Biochemist: The target is a tail assembly chaperone from Eubacteriales, with this sequence: MDKKLLDALAAKAEQRKADKTKAKQFEVGGQKLDFVKLGHTAQLDAYEAFLAAREQPSQMLDVGAQLIYDCCPALQDPELHTALGVTDPYDVIWVLMDVREVNELAASLFAWLGLIAGDEDEDPAKN

The starting binder is a nanobody, numbered sequentially along its chain: EVQLVESGGGLVQPGGSLRLSCAASGFTFSNYVMSWVRQAPGKGLEWIGEIARYGSTKYNPSLKSLVTISRDNSKNTLYLQMNSLRAEDTATYYCTARPAAQRSDVRGFAYWGQGTTVTVSS

Folding the sequences together gives this model.
Amino acid sequence: MDKKLLDALAAKAEQRKADKTKAKQFEVGGQKLDFVKLGHTAQLDAYEAFLAAREQPSQMLDVGAQLIYDCCPALQDPELHTALGVTDPYDVIWVLMDVREVNELAASLFAWLGLIAGDEDEDPAKN
Amino acid sequence: EVQLVESGGGLVQPGGSLRLSCAASGFTFSNYVMSWVRQAPGKGLEWIGEIARYGSTKYNPSLKSLVTISRDNSKNTLYLQMNSLRAEDTATYYCTARPAAQRSDVRGFAYWGQGTTVTVSS
């Protein structure tokens, strides 16, 4: 393999690794919380869940709530669950957010993770 | 014809460890999110955790330090490793399966095993 090509591919791999560690803040319950990107296998599993649910609105809301929870470490703290009186971990989401908030944040998270390819829906028919 | 068969239960001393297995047949194992659920005597069902198609795991936060879930798709087998067992871990343990879009509580699970009983007693 050409040394120049090897160096270029290695640099791209390092860039992707650095991009995966970036955090972003989103609002939950009136508070800005840190969200972190999922690891590769968790992203694949999240995308598969999205595809399975997208024709079933109630399932889509549940997938969205799970995504919000999985990307937000603060929501996974057992002390929070105890304080809010929840026993099902994903009920933390529904204590803090309504349906509209879950829908909007989940859509933002899928876009931020690069899992909603806008090409199919963001390229409306070229009239 | 769908079968989920748990094994590895039994009597164990407090502080001990136990590994449960669940053998699956009659469906495409790799396409399902596999879960463990337990029921202590006289109590309701308690979700332990799950493992998805590509290997990502999720756990009940109150149990996260005590359990590890794994799967072997080539053997159609789900595993639960439990450590530092206590008397309150005495329960019937169930292997379950759900489609990826379902909520991870027991109301959405498509298939259930018959369960294996774990008793933690000195």

Where does it sit?

Structural biologist: On a mostly helical surface that includes the target's acidic D45, E48, D62, D70, D88 and D91, along with P89 and Y90. The structures, and the binding outcomes drawn from them, are computed rather than measured.

Biochemist: The first step combines K58->Y and R103->K. The binder's K58 forms a salt bridge with target D70, and its R103 with D88 and D91. What happens?

Structural biologist: Predicted binding is reduced, with no reliable pose. Tyrosine drops a charge and lysine offers fewer hydrogen bonds than arginine, so either could be responsible.

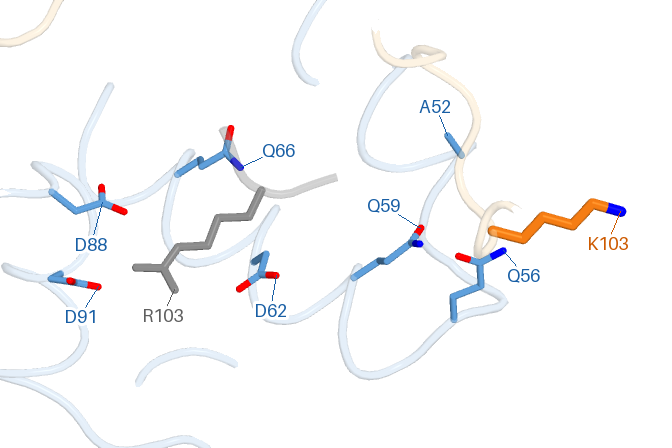
R103->K overlaid on the earlier pose near target D62, D88 and D91, with the old side chain gray, the new orange and target residues blue. In every panel, a dashed line is a polar contact in that particular model; the text counts only contacts that most of the models share.

Biochemist: What about R103->E alone, at that CDR3 contact with the target's aspartates?

Structural biologist: The modelled interface deteriorates, and the placement is uncertain. Those acids probably repel glutamate.

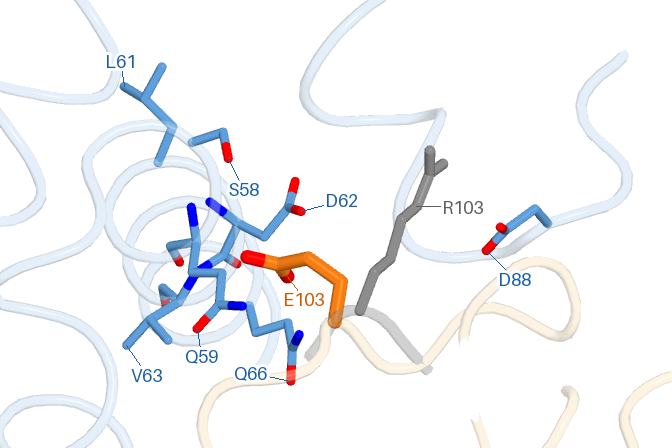
R103->E on the earlier pose, near target D62, Q66 and D88.

Biochemist: And R103->V with S56->N? In CDR2, S56 touches target A42 and hydrogen-bonds to D45.

Structural biologist: Predicted binding is reduced, so the starting design stays. No clear pose emerges. Valine cannot form salt bridges, though asparagine may also fit poorly.

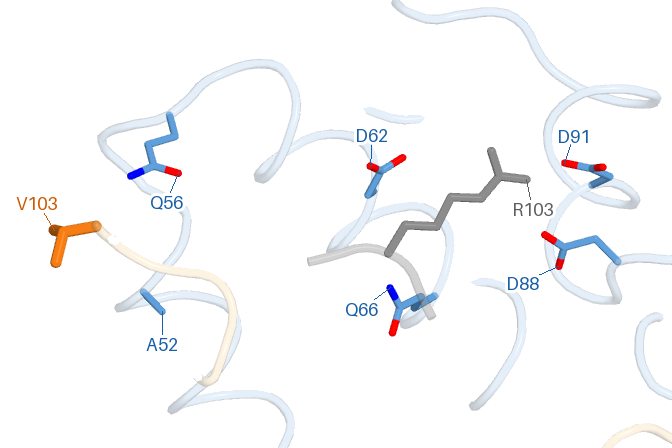
R103->V on the earlier pose, near target D62, D88 and D91.

Biochemist: Next come R53->L and A110->Q. In CDR2, R53 pairs with target E48, and its backbone bonds to D45; A110 in CDR3 has no steady contact.

Structural biologist: The modelled interface improves greatly, and both substitutions carry forward. L53 keeps the backbone bond and rests against E48, which gains a hydrogen bond from binder Y54. A shorter side chain may let CDR2 settle better, but Q110, though it lacks a steady contact, could contribute.

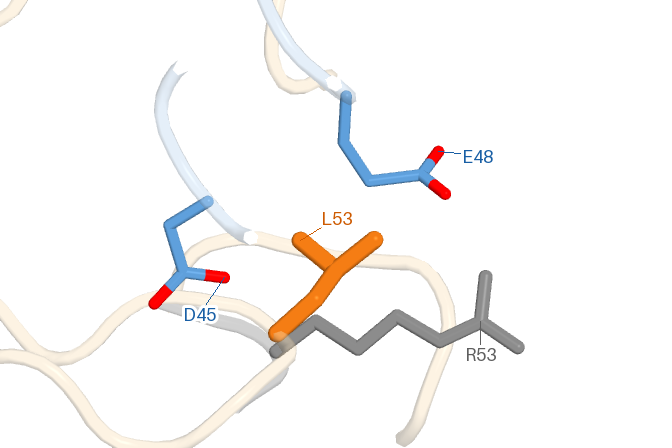
R53->L beside target D45 and E48.

Biochemist: What of S56->H with A101->L? S56 bonds to target D45, while A101 in CDR3 lies against target A52, A53 and Q59.

Structural biologist: Predicted binding falls far below the best design so far. The new contacts are unresolved, but either site may lack room for a larger residue.

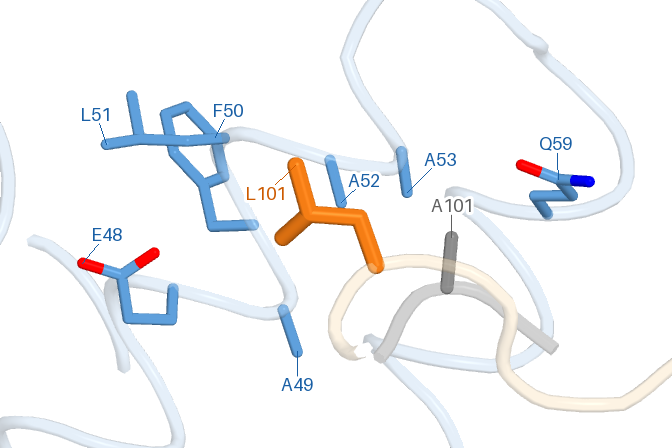
A101->L on the earlier pose, near target A52, A53 and Q59.

Biochemist: And R107->N alone? This CDR3 arginine grazes target D88 and D91.

Structural biologist: The modelled interface deteriorates sharply, leaving no dependable pose. Positive charge near those acids seems to matter more than the light contact suggests.

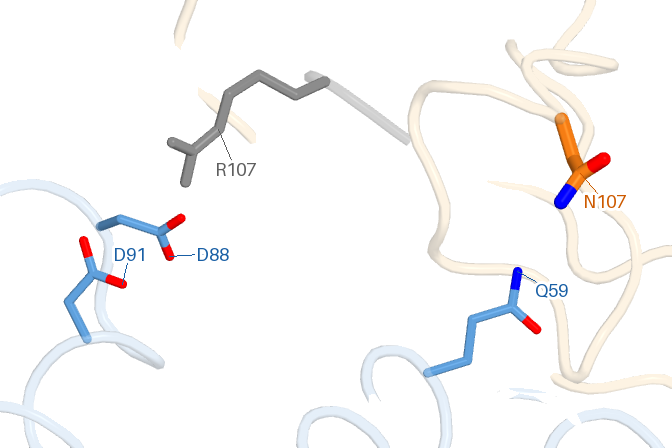
R107->N on the earlier pose, near target D88 and D91.

Biochemist: How about Y54->F with R98->K? Y54 touches target L44 and D45 and bonds to E48; R98 in CDR3 brushes target Q66.

Structural biologist: Predicted binding is greatly reduced, and the nanobody cannot be placed reliably. Losing the tyrosine hydroxyl may hurt, or R98 may support the loop's shape.

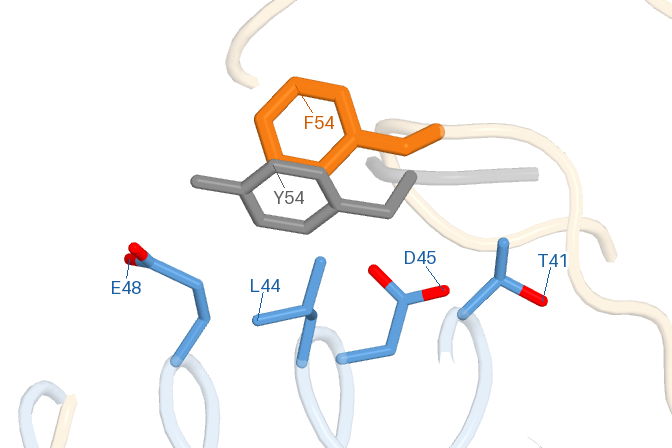
Y54->F on the earlier pose, near target L44, D45 and E48.

Biochemist: What does F109->M do, at a CDR3 position without steady target contact?

Structural biologist: Predicted binding is improved, and M109 is kept. It makes no steady contact either, so the contacts don't explain the gain.

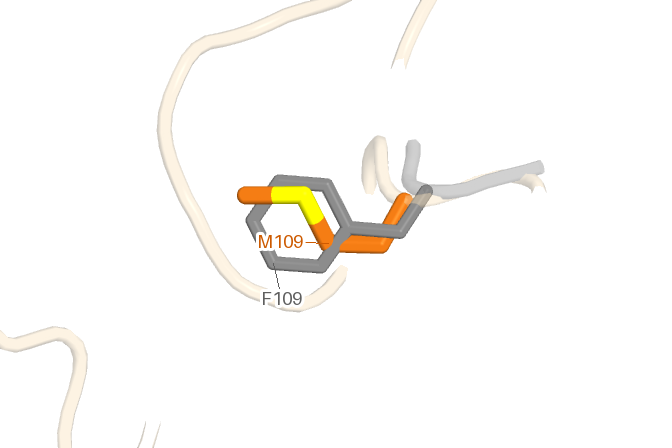
F109->M, with no target residue close enough to draw.

Biochemist: Next are A52->N and Y54->K. Both binder residues lie against target D45, and Y54 also meets L44 and E48.

Structural biologist: The modelled interface deteriorates badly. With no trustworthy pose, I can only suggest crowding by asparagine or loss of the aromatic ring's packing.

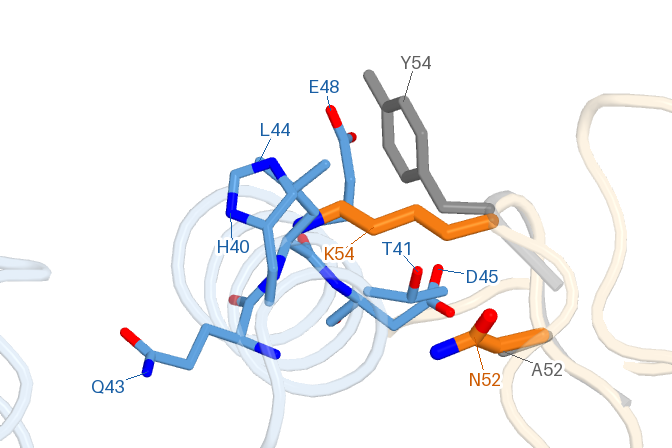
Y54->K and A52->N on the earlier pose, near target L44, D45 and E48.

Biochemist: And Y54->I, at the same patch, with R107->H? R107 now forms salt bridges with target D88 and D91.

Structural biologist: There is a large drop in predicted binding, and the pose is unclear. Isoleucine lacks the ring and histidine is mostly neutral; either loss could matter.

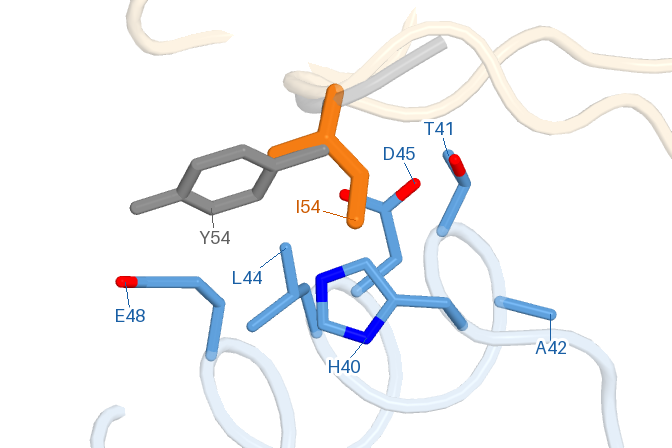
Y54->I on the earlier pose, near target L44, D45 and E48.

Biochemist: What about L53->R with R107->S? The L53 backbone bonds to target D45, and R107 holds those two aspartates.

Structural biologist: Predicted binding is much reduced. R53 regains its salt bridge with target E48, but S107 has no steady contact, Y54 loses its bond to E48, and S56 leaves target T41. Both substitutions may contribute.

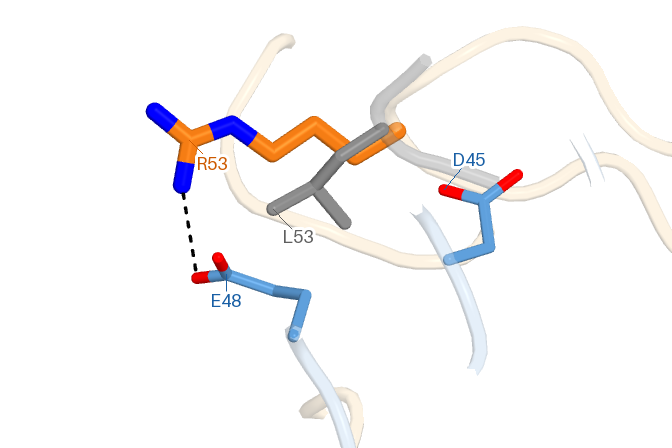
L53->R beside target D45 and E48.

Biochemist: Suppose R107->H, at those same salt bridges, comes with Q102->S. In CDR3, Q102 skims target Q59 and Q66.

Structural biologist: The modelled interface deteriorates severely, without a settled pose. Q102->S may play a part, but each replacement of R107 accompanies a large loss, which suggests its charge matters.

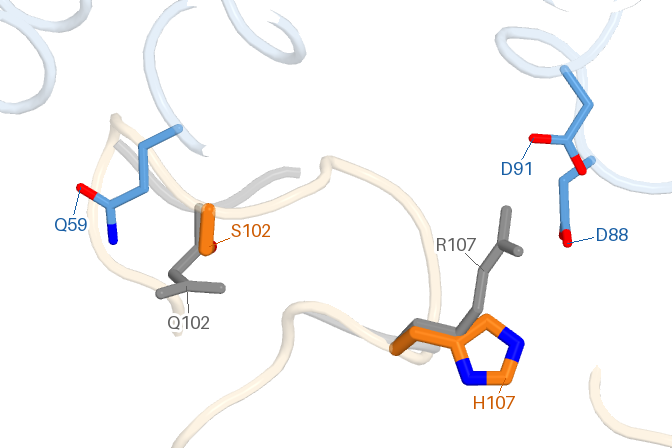
R107->H and Q102->S on the earlier pose, near target Q59, D88 and D91.

Biochemist: How do A100->S and D105->E fare? In CDR3, A100 lightly touches target E48, A49 and A52, while D105 sits against target D88, near D91.

Structural biologist: Predicted binding is strongly reduced. S100 touches A49 and hydrogen-bonds to E48, which loses its bond to binder Y54. E105 reaches target Y90 but stays near both aspartates. Repulsion or the rearrangement around E48 may outweigh the added contacts.

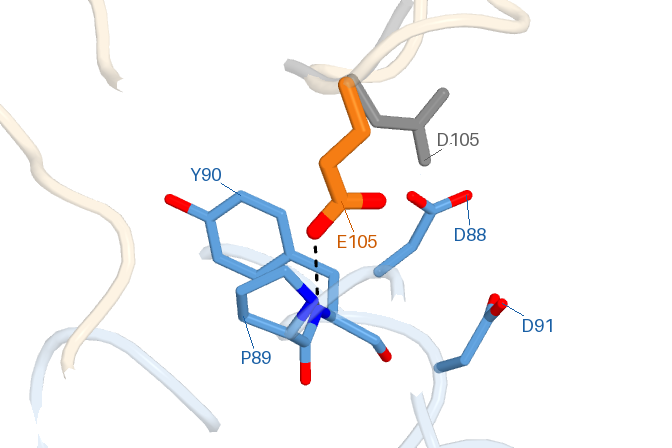
D105->E beside target D88, Y90 and D91.

Biochemist: And L53->K with D105->G? L53 has its backbone bond to target D45, and D105 faces those like charges.

Structural biologist: The modelled interface improves, making this the best design so far. K53 keeps the backbone bond and adds a salt bridge with target E48. G105 only grazes D88, which gains a backbone hydrogen bond from binder V106. Better charge matching at either position may explain it, although Y54 loses its contacts with E48, and R103 a salt bridge with target D62.

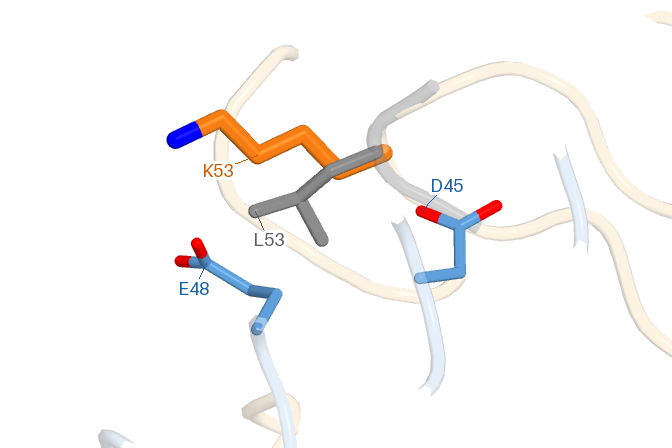
L53->K beside target D45 and E48.

Biochemist: What follows from Y54->D with R103->S? Y54 rests on target L44 and D45; R103 touches D62 and pairs with D88 and D91.

Structural biologist: Predicted binding is reduced. D54 has no steady contact, and S103 touches target D62 and Q66. The pose shifts: binder A52 and K53 lose contacts, while framework L45, E46 and W47 meet target T87. Adding an acid and removing a base probably both suit this acidic surface poorly.

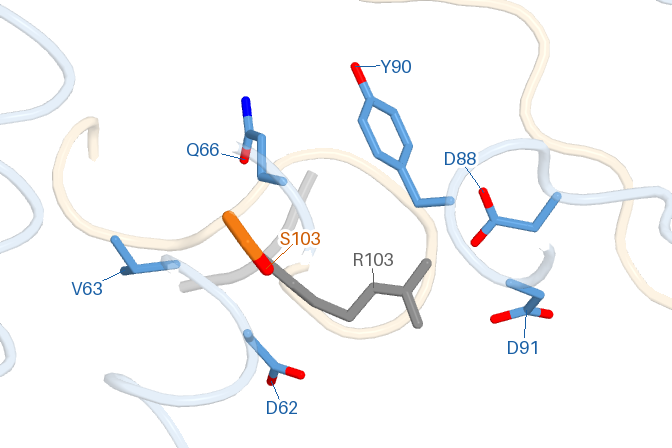
R103->S among target D62, Q66, D88 and D91.

Biochemist: And G55->A with S104->E? In CDR2, G55 brushes target D45; in CDR3, S104 hydrogen-bonds to target Q66 and touches Y90.

Structural biologist: The modelled interface deteriorates. A55 still brushes D45. E104 bonds to Y90 instead of Q66 and approaches target D70, while binder V106 loses its bond to D88. Repulsion from D70 is plausible, though not isolated from the alanine's effect.

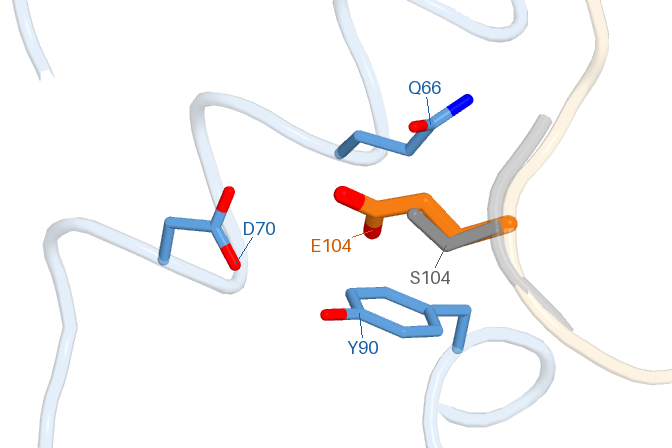
S104->E beside target Q66, D70 and Y90.

Biochemist: Which design is best overall?

Structural biologist: The one carrying R53->K, D105->G, F109->M and A110->Q. Its interface is confidently modelled, and predicted binding is greatly improved over the start. Its sequence is: EVQLVESGGGLVQPGGSLRLSCAASGFTFSNYVMSWVRQAPGKGLEWIGEIAKYGSTKYNPSLKSLVTISRDNSKNTLYLQMNSLRAEDTATYYCTARPAAQRSGVRGMQYWGQGTTVTVSS

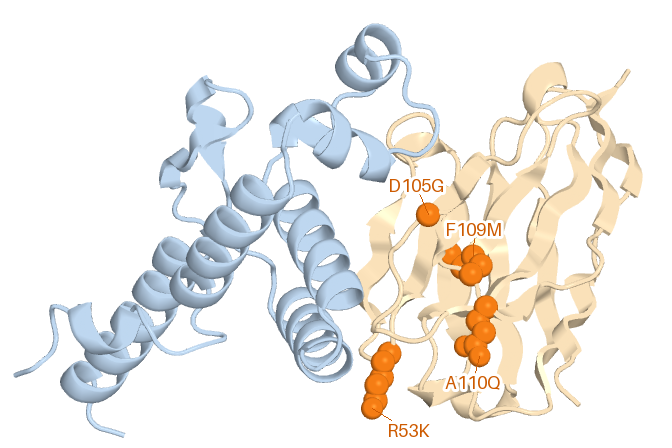
The final complex, with the target pale blue, the binder pale orange and side chains that differ from the start as orange spheres.

Biochemist: So what does this target want from a binder?

Structural biologist: The predictions favor positive side chains facing its acids: R103 and R107 near target D88 and D91, K58 at D70, and K53 at E48, where leucine also serves. Around target D45, they favor CDR2 backbone hydrogen bonds, with an aromatic Y54 between small A52 and S56. Small CDR3 residues suit the helices too: A100 against target A49, A101 against A53, and S104 bonding to Q66. Framework W47 and P61 cover target P89.

They disfavor losing either of those arginines, placing acids at binder positions 54 or 103 to 105, and enlarging the small contact residues. The arginine preferences are the firmest at the interface, because single substitutions isolate them; the rest are inferred from paired changes or contacts alone.